# Antibody Fv mutants against Arabidopsis At4g17700

The target is the uncharacterized protein At4g17700 from Arabidopsis thaliana.

Target sequence: MEEYEFLVRVREAGGFDIEHLMDTKPSSCVIGCREFDNNDDYNAHIVLFARMGIHKYNMIQGTNLQLSCVEKYNYRSPRVYSAFYITLIAKDPDACNSLVTFQTRVVEEGFNMTKLSCNIARPKPGPQENAALPRHSVDLEPVDVFYKGSLPEWPPEDAFNDNI

Starting Fv, numbered sequentially along the heavy (H:) and light (L:) chains: VH: EVQLVESGGGVVQPGRSLRLSCSASGFRFDDWAMSWVRQAPGKGLEWVAYINYEGSNKYYADSVKGRFTISRDNSKNTLFLQMDSLRPEDTGVYFCARERDYEWFDYWGQGTPVTVSS VL: DIQMTQSPSSLSASVGDRVTITCRASQGIIDFLTWYQQTPGKAPKLLIYDASTLETGVPSRFSGSGSGTDYTFTISSLQPEDIATYYCQQQYHLPYTFGQGTKLQIT

The predicted pose of the binder on its target:
Amino acid sequence: MEEYEFLVRVREAGGFDIEHLMDTKPSSCVIGCREFDNNDDYNAHIVLFARMGIHKYNMIQGTNLQLSCVEKYNYRSPRVYSAFYITLIAKDPDACNSLVTFQTRVVEEGFNMTKLSCNIARPKPGPQENAALPRHSVDLEPVDVFYKGSLPEWPPEDAFNDNI
Amino acid sequence: EVQLVESGGGVVQPGRSLRLSCSASGFRFDDWAMSWVRQAPGKGLEWVAYINYEGSNKYYADSVKGRFTISRDNSKNTLFLQMDSLRPEDTGVYFCARERDYEWFDYWGQGTPVTVSS
Amino acid sequence: DIQMTQSPSSLSASVGDRVTITCRASQGIIDFLTWYQQTPGKAPKLLIYDASTLETGVPSRFSGSGSGTDYTFTISSLQPEDIATYYCQQQYHLPYTFGQGTKLQIT
Repeated sequence: MEEYEFLVRVREAGGFDIEHLMDTKPSSCVIGCREFDNNDDYNAHIVLFARMGIHKYNMIQGTNLQLSCVEKYNYRSPRVYSAFYITLIAKDPDACNSLVTFQTRVVEEGFNMTKLSCNIARPKPGPQENAALPRHSVDLEPVDVFYKGSLPEWPPEDAFNDNI
Repeated sequence: EVQLVESGGGVVQPGRSLRLSCSASGFRFDDWAMSWVRQAPGKGLEWVAYINYEGSNKYYADSVKGRFTISRDNSKNTLFLQMDSLRPEDTGVYFCARERDYEWFDYWGQGTPVTVSS
Repeated sequence: DIQMTQSPSSLSASVGDRVTITCRASQGIIDFLTWYQQTPGKAPKLLIYDASTLETGVPSRFSGSGSGTDYTFTISSLQPEDIATYYCQQQYHLPYTFGQGTKLQIT
């Protein structure tokens, strides 16, 4: 399968549920699918990105969702940026601590979180919904402007061990 | 500063050839896919050809397929368009434009004019 | 091929007016729609990508919206420097295709 055709299929699937496409992925295409693992070298970055997506959704929607766990993430790392499609479970305290499967897309430009943006933050659509219509809400300000206050206590000791 | 500078345009008779060049600076050229886009006088924009960062994938508009060849030399930060068997309908300004992986053209050169007439 | 139909082909408006340009694709393009500005004698300039995301440095008076096949570009308060031709483009499927353009003039 040509790289262009594969990328179109990823776009049609919405970027979050693409495991069924991976056996047809061209070798030139830099896309990975990962189940989340606390021992993952990138786990601190993924937790940060998940919290960023939930925070943005809460600010826009006036909700109070809280991160329960990250389930999986897909990444696409063309040479000048990395995009992360993160599937997580959020808890809704205002709905008897009910669990919601949640999706967020975070883009990292540069290295080591120099510039982050979140352009998808939503509860996962139901099976009949059109996943091809992602929410394009982009925060234009740099992350260092967005996160000027003290950050919450961050993930385990390997958070900055990503030297790639 | 990102710069894309096209050259090699001119006035030629139908059936002749031209080779366009696009010189890139201010960014890592081999990190970007490139396209040629043309604009006939007083008309809109028409995509012509695409090449990925290492040159392994190339695509062409049907109107130029078999006549035009896109190529790149990443060691010289240069994109090329070899235009053979030129027709009067190929007349226009030819722009090079950069893109990430099939997304959008975030920077365009200023264009080089090509006129094909008897 | 995906056909892109812009409306109107030309329009005149006064400084301060709200301007709306529409772009319709012949099939769904999943927000892979881009808006460009081209001033006379110059190259196109990216304004909006992914249907609604402003490129860095683009004034906030420009906005984009829409989904599926129907997309809208808006200038909230027209300025003299906005005299240009505006193009929509899809990059969902090759060949990439552009709308025919909308020439914006100031009265």

Every structure here is a prediction, and every effect on binding is computed from the modelled interface rather than measured.

1. With glutamine in place of H:Asp31, predicted binding is unchanged. The mutation removes a negative charge from CDR-H1, but neither the starting Fv nor the mutant can be placed reliably on the target, so there are no contacts to compare. The starting Fv remains the parent, the design on which the next mutant is built.

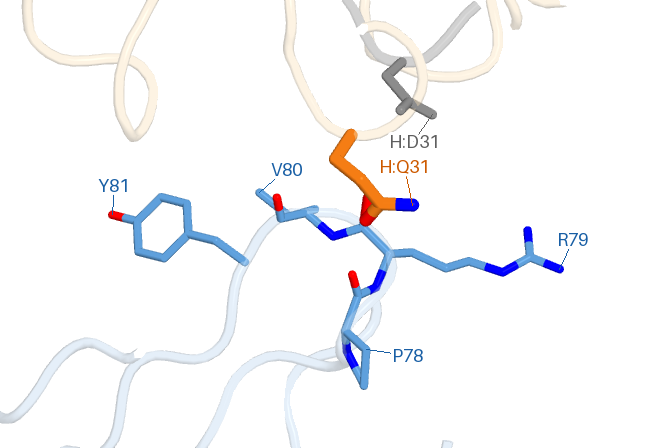
Glutamine (orange) in place of H:Asp31 (gray), with target Pro78, Arg79, Val80 and Tyr81 in blue. Each close-up shows one of several predicted models, with close polar atoms joined by dashes; a bond that most other predictions lack is treated as absent in the text.

2. Aspartate in place of L:Gln91 leaves computed binding about where it was. An acidic side chain at this CDR-L3 position still gives no well-defined binding mode, and the mutation is not kept.

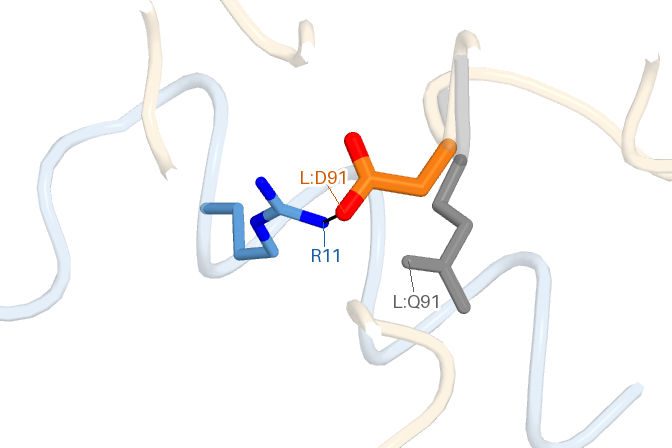
Aspartate in place of L:Gln91 near target Arg11, with the parent overlaid on the mutant's pose.

3. Tryptophan in place of L:Gln91 is predicted to boost binding greatly. The Fv now takes up a definite position, with L:Trp91 lying against target Arg11 and forming a backbone hydrogen bond with it. The broad indole ring probably gives the long arginine side chain a surface to rest on, which neither glutamine nor the oppositely charged aspartate offers. This mutant becomes the parent.

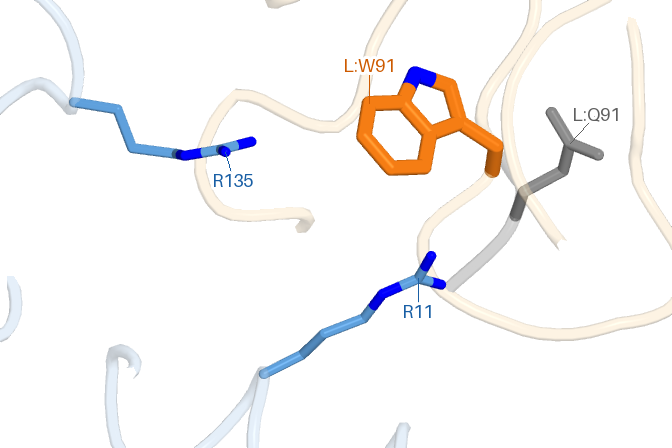
Tryptophan in place of L:Gln91, with target Arg11 and Arg135.

4. With serine in place of H:Asp101, computed binding goes down. In the parent, this CDR-H3 aspartate forms a salt bridge with target Arg76 and touches target Pro78, though it also sits near the like charge of target Glu3. Serine keeps the backbone hydrogen bond to the arginine, but trades the salt bridge for another hydrogen bond and loses the proline contact. Those losses seem to outweigh any relief from repulsion, and the aspartate stays.

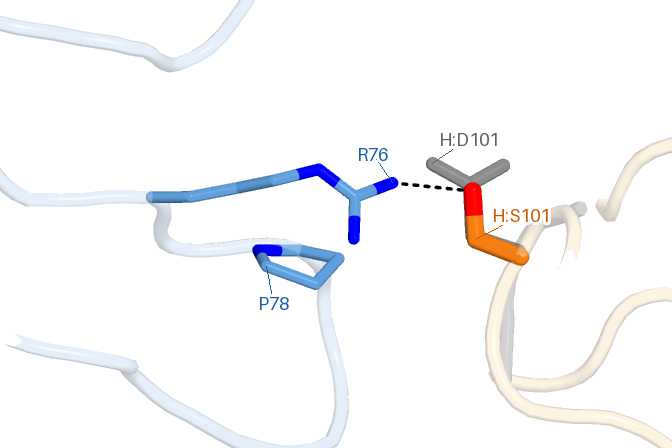
Serine in place of H:Asp101, with target Arg76 and Pro78.

5. Serine in place of H:Arg100, together with leucine in place of L:His93, is predicted to be tolerated. The CDR-H3 arginine lies against target Val80 and Tyr81 and pairs with target Glu109; serine instead touches target Pro78 and hydrogen-bonds to its backbone. In CDR-L3, leucine meets target Val8 as histidine does. The Fv shifts, L:Tyr49 gains a hydrogen bond to target Glu109, and H:Asp101 loses its salt bridge, so the new contacts may compensate for the old in this altered pose. The parent is retained.

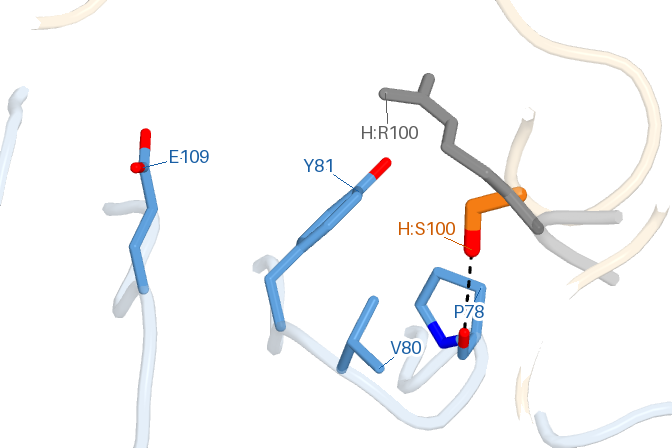
Serine in place of H:Arg100, with target Pro78, Val80, Tyr81 and Glu109.

6. Glutamine in place of L:Ile30 and arginine in place of L:His93 make no appreciable difference to predicted binding. The CDR-L1 isoleucine only grazes target Arg11 and Arg135, whereas glutamine makes backbone-mediated hydrogen bonds with both. L:Arg93 keeps the contact with target Val8 and adds a salt bridge to target Glu12. The extra polar contacts bring no net gain, perhaps because they only repay the cost of displacing water. Neither mutation is carried forward.

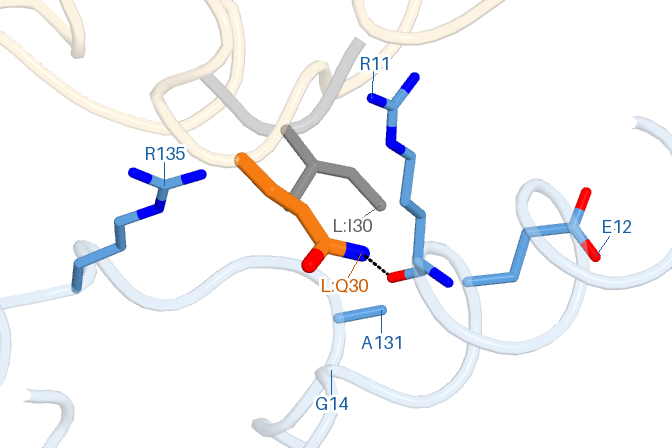
Glutamine in place of L:Ile30, with target residues including Arg11, Glu12 and Arg135.

7. With serine in place of L:Asp31 and asparagine in place of L:His93, the modelled interface improves slightly. The CDR-L1 aspartate rests on target Arg135, while serine just brushes target Pro134; asparagine maintains the contact with target Val8. Elsewhere, H:Tyr59 settles against target Glu2 and H:Tyr102 engages target Glu3, while L:Leu94 loses a backbone hydrogen bond to target Tyr4. The benefit may therefore be indirect, and it cannot be assigned to either mutation alone. Both enter the parent.

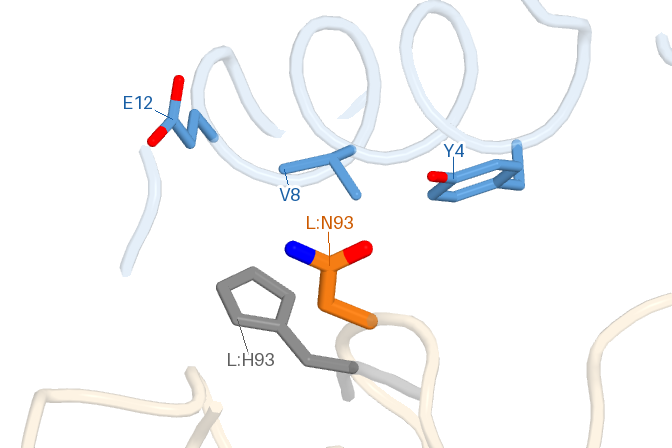
Asparagine in place of L:His93, with target Tyr4, Val8 and Glu12.

8. Glutamine in place of H:Asn52, combined with serine in place of L:Tyr92, is predicted to diminish binding slightly. In CDR-H2, asparagine has no consistent partner on the target, and the longer glutamine reaches target Glu3 with a hydrogen bond. In CDR-L3, tyrosine covers target Val8, Arg11 and Glu12 and hydrogen-bonds to the last two, whereas serine hardly reaches the valine and arginine. Losing the ring on this helix plausibly costs more than is gained, even with a new salt bridge between H:Glu54 and target Arg79. The pair is dropped.

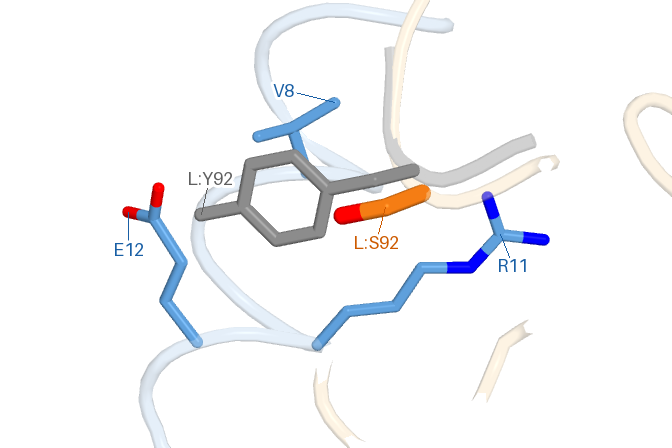
Serine in place of L:Tyr92, with target Val8, Arg11 and Glu12.

9. With serine in place of H:Asn52 and phenylalanine in place of L:Asn93, predicted binding is reduced. Contacts at the mutated sites do not explain this: serine also lacks a steady partner, and phenylalanine still meets target Val8. Farther away, H:Tyr59 lets go of target Glu2 and H:Arg100 of target Val80, which may matter more than the hydrogen bonds the light chain gains. The parent stands.

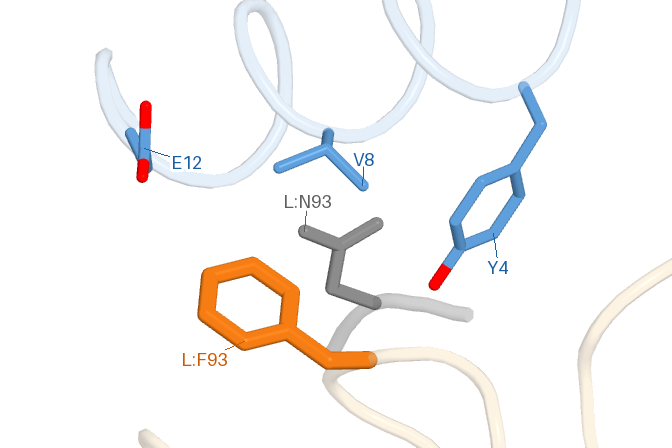
Phenylalanine in place of L:Asn93, with target Tyr4, Val8 and Glu12.

10. Phenylalanine in place of H:Glu103, along with asparagine in place of L:Ser52, is predicted to be severely damaging. The CDR-H3 glutamate forms a salt bridge with target Arg76 and both touches and hydrogen-bonds to target Tyr81. Phenylalanine lies instead on target Tyr4, Leu7, Val8 and Arg11, and the Fv moves, rearranging its CDR-H1 contacts. In CDR-L2, asparagine touches target Pro134 where serine has no lasting contact. Loss of the glutamate's polar anchoring is the likelier cause, although the mutations are not tested separately. Neither is kept.

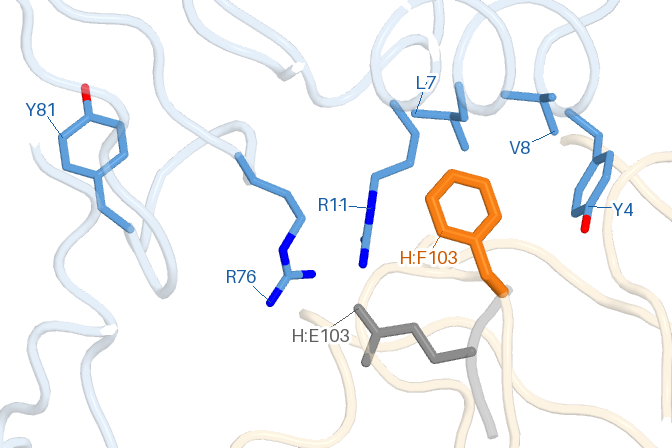
Phenylalanine in place of H:Glu103, with target Tyr4, Leu7, Val8, Arg11, Arg76 and Tyr81.

11. With lysine in place of H:Asn52 and tyrosine in place of L:Phe32, computed binding goes up. Unlike asparagine, lysine lies along target Glu3 and forms a salt bridge with it, while the CDR-L1 tyrosine rests on target Arg11 as phenylalanine does. H:Asn57 gives up a hydrogen bond to target Glu3, and H:Asp31 its salt bridge to target Arg79. Among the residues tried at H:52, only lysine combines reach with positive charge, which could explain the gain, though the tyrosine may contribute. This mutant is the new parent.

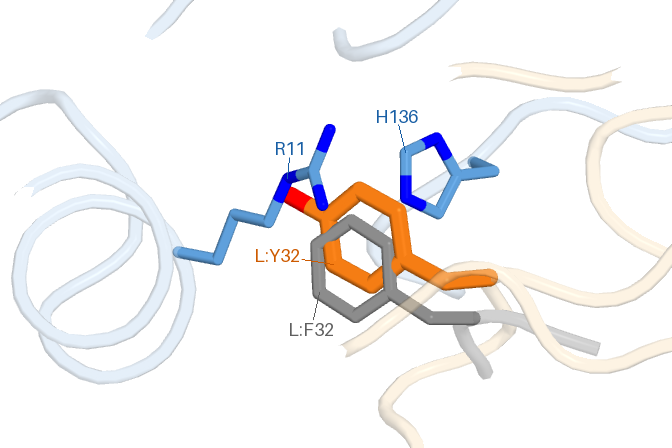
Tyrosine in place of L:Phe32, with target Arg11 and His136.

12. Tyrosine in place of L:Ile30 makes the modelled interface deteriorate. Isoleucine skims target Arg11, Glu12 and Arg135, and the larger ring presses on target Glu12 and Pro134. However, H:Tyr59 loses its packing with target Glu2 and its hydrogen bond to the backbone of target Glu3, suggesting that bulk here disturbs the heavy chain's fit. Isoleucine is retained.

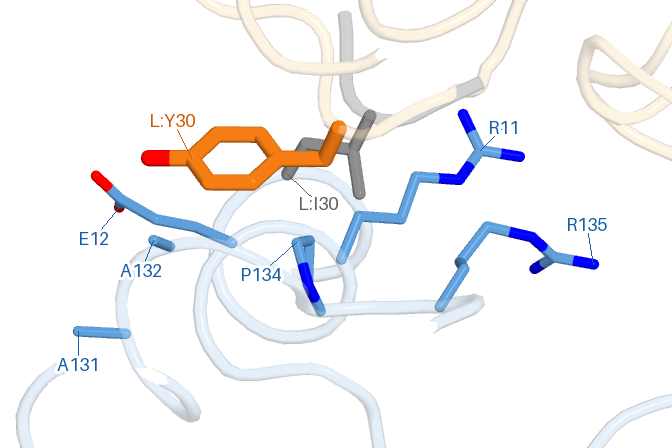
Tyrosine in place of L:Ile30, with target residues including Arg11, Glu12, Pro134 and Arg135.

13. Phenylalanine in place of H:Asp30 is predicted to be neutral. This CDR-H1 position exchanges a backbone hydrogen bond to target Arg79 for packing against the same residue, and neighbouring H:Asp31 regains its salt bridge to that arginine. The changes appear to balance, and the parent stays as it is.

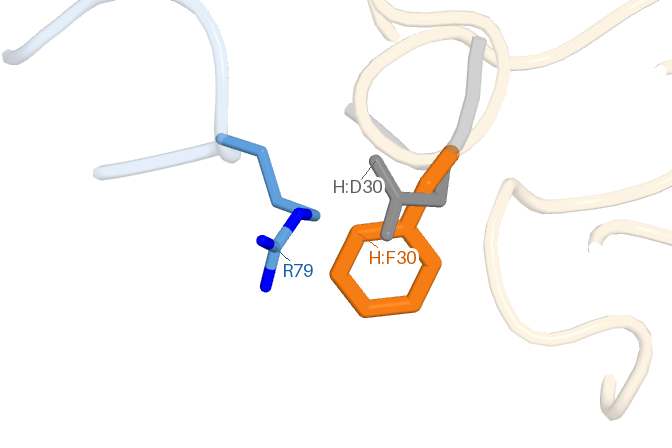
Phenylalanine in place of H:Asp30, with target Arg79.

14. With tryptophan in place of H:Asp30 and glutamine in place of H:Tyr102, predicted binding is essentially unchanged. Tryptophan preserves the backbone hydrogen bond to target Arg79. In CDR-H3, glutamine loses the tyrosine's contacts with target Glu3 but still lies against target Tyr4 and Leu7 and keeps the backbone hydrogen bond to target Arg11. The surviving contacts may explain the tolerance. Neither mutation is adopted.

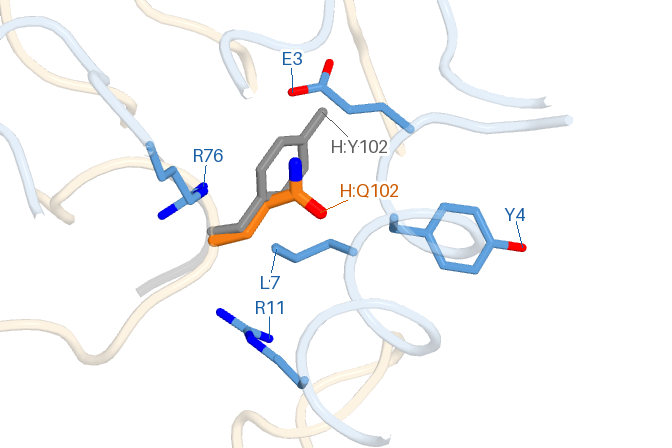
Glutamine in place of H:Tyr102, with target Glu3, Tyr4, Leu7, Arg11 and Arg76.

The best design overall is mutant 11, which differs from the start by H:Lys52, L:Ser31, L:Tyr32, L:Trp91 and L:Asn93. Its interface is modelled with confidence, and its predicted binding is greatly improved over the starting Fv.

Final Fv: VH: EVQLVESGGGVVQPGRSLRLSCSASGFRFDDWAMSWVRQAPGKGLEWVAYIKYEGSNKYYADSVKGRFTISRDNSKNTLFLQMDSLRPEDTGVYFCARERDYEWFDYWGQGTPVTVSS VL: DIQMTQSPSSLSASVGDRVTITCRASQGIISYLTWYQQTPGKAPKLLIYDASTLETGVPSRFSGSGSGTDYTFTISSLQPEDIATYYCQQWYNLPYTFGQGTKLQIT

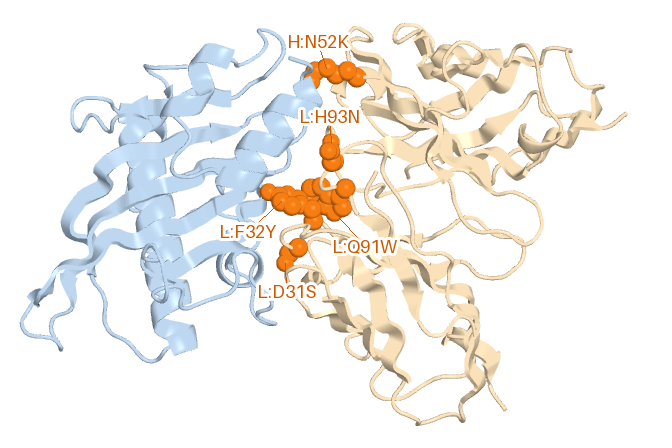
The final complex, with the target in pale blue, the Fv in pale orange and the side chains that differ from the start as orange spheres.

Against this target, the predictions favor aromatic side chains around the helix bearing Val8 and Arg11. L:Trp91 has the clearest support, accompanied by L:Tyr92 and an aromatic ring at L:32. On the heavy chain they favor complementary charges: acidic H:Asp101 and H:Glu103 for target Arg76, and probably a long, basic side chain at H:52 for target Glu3. Packing of H:Tyr59 against target Glu2 often accompanies better predicted binding, although mutant 14 loses it without penalty.

The models accept varied side chains at H:30, and extra polar contacts from L:30 and L:93 bring no evident benefit. They argue against glutamine or aspartate at L:91, serine at H:101 and tyrosine at L:30. On the less direct evidence of paired mutations, they also disfavor shrinking L:Tyr92 or replacing H:Glu103 with a hydrophobic ring.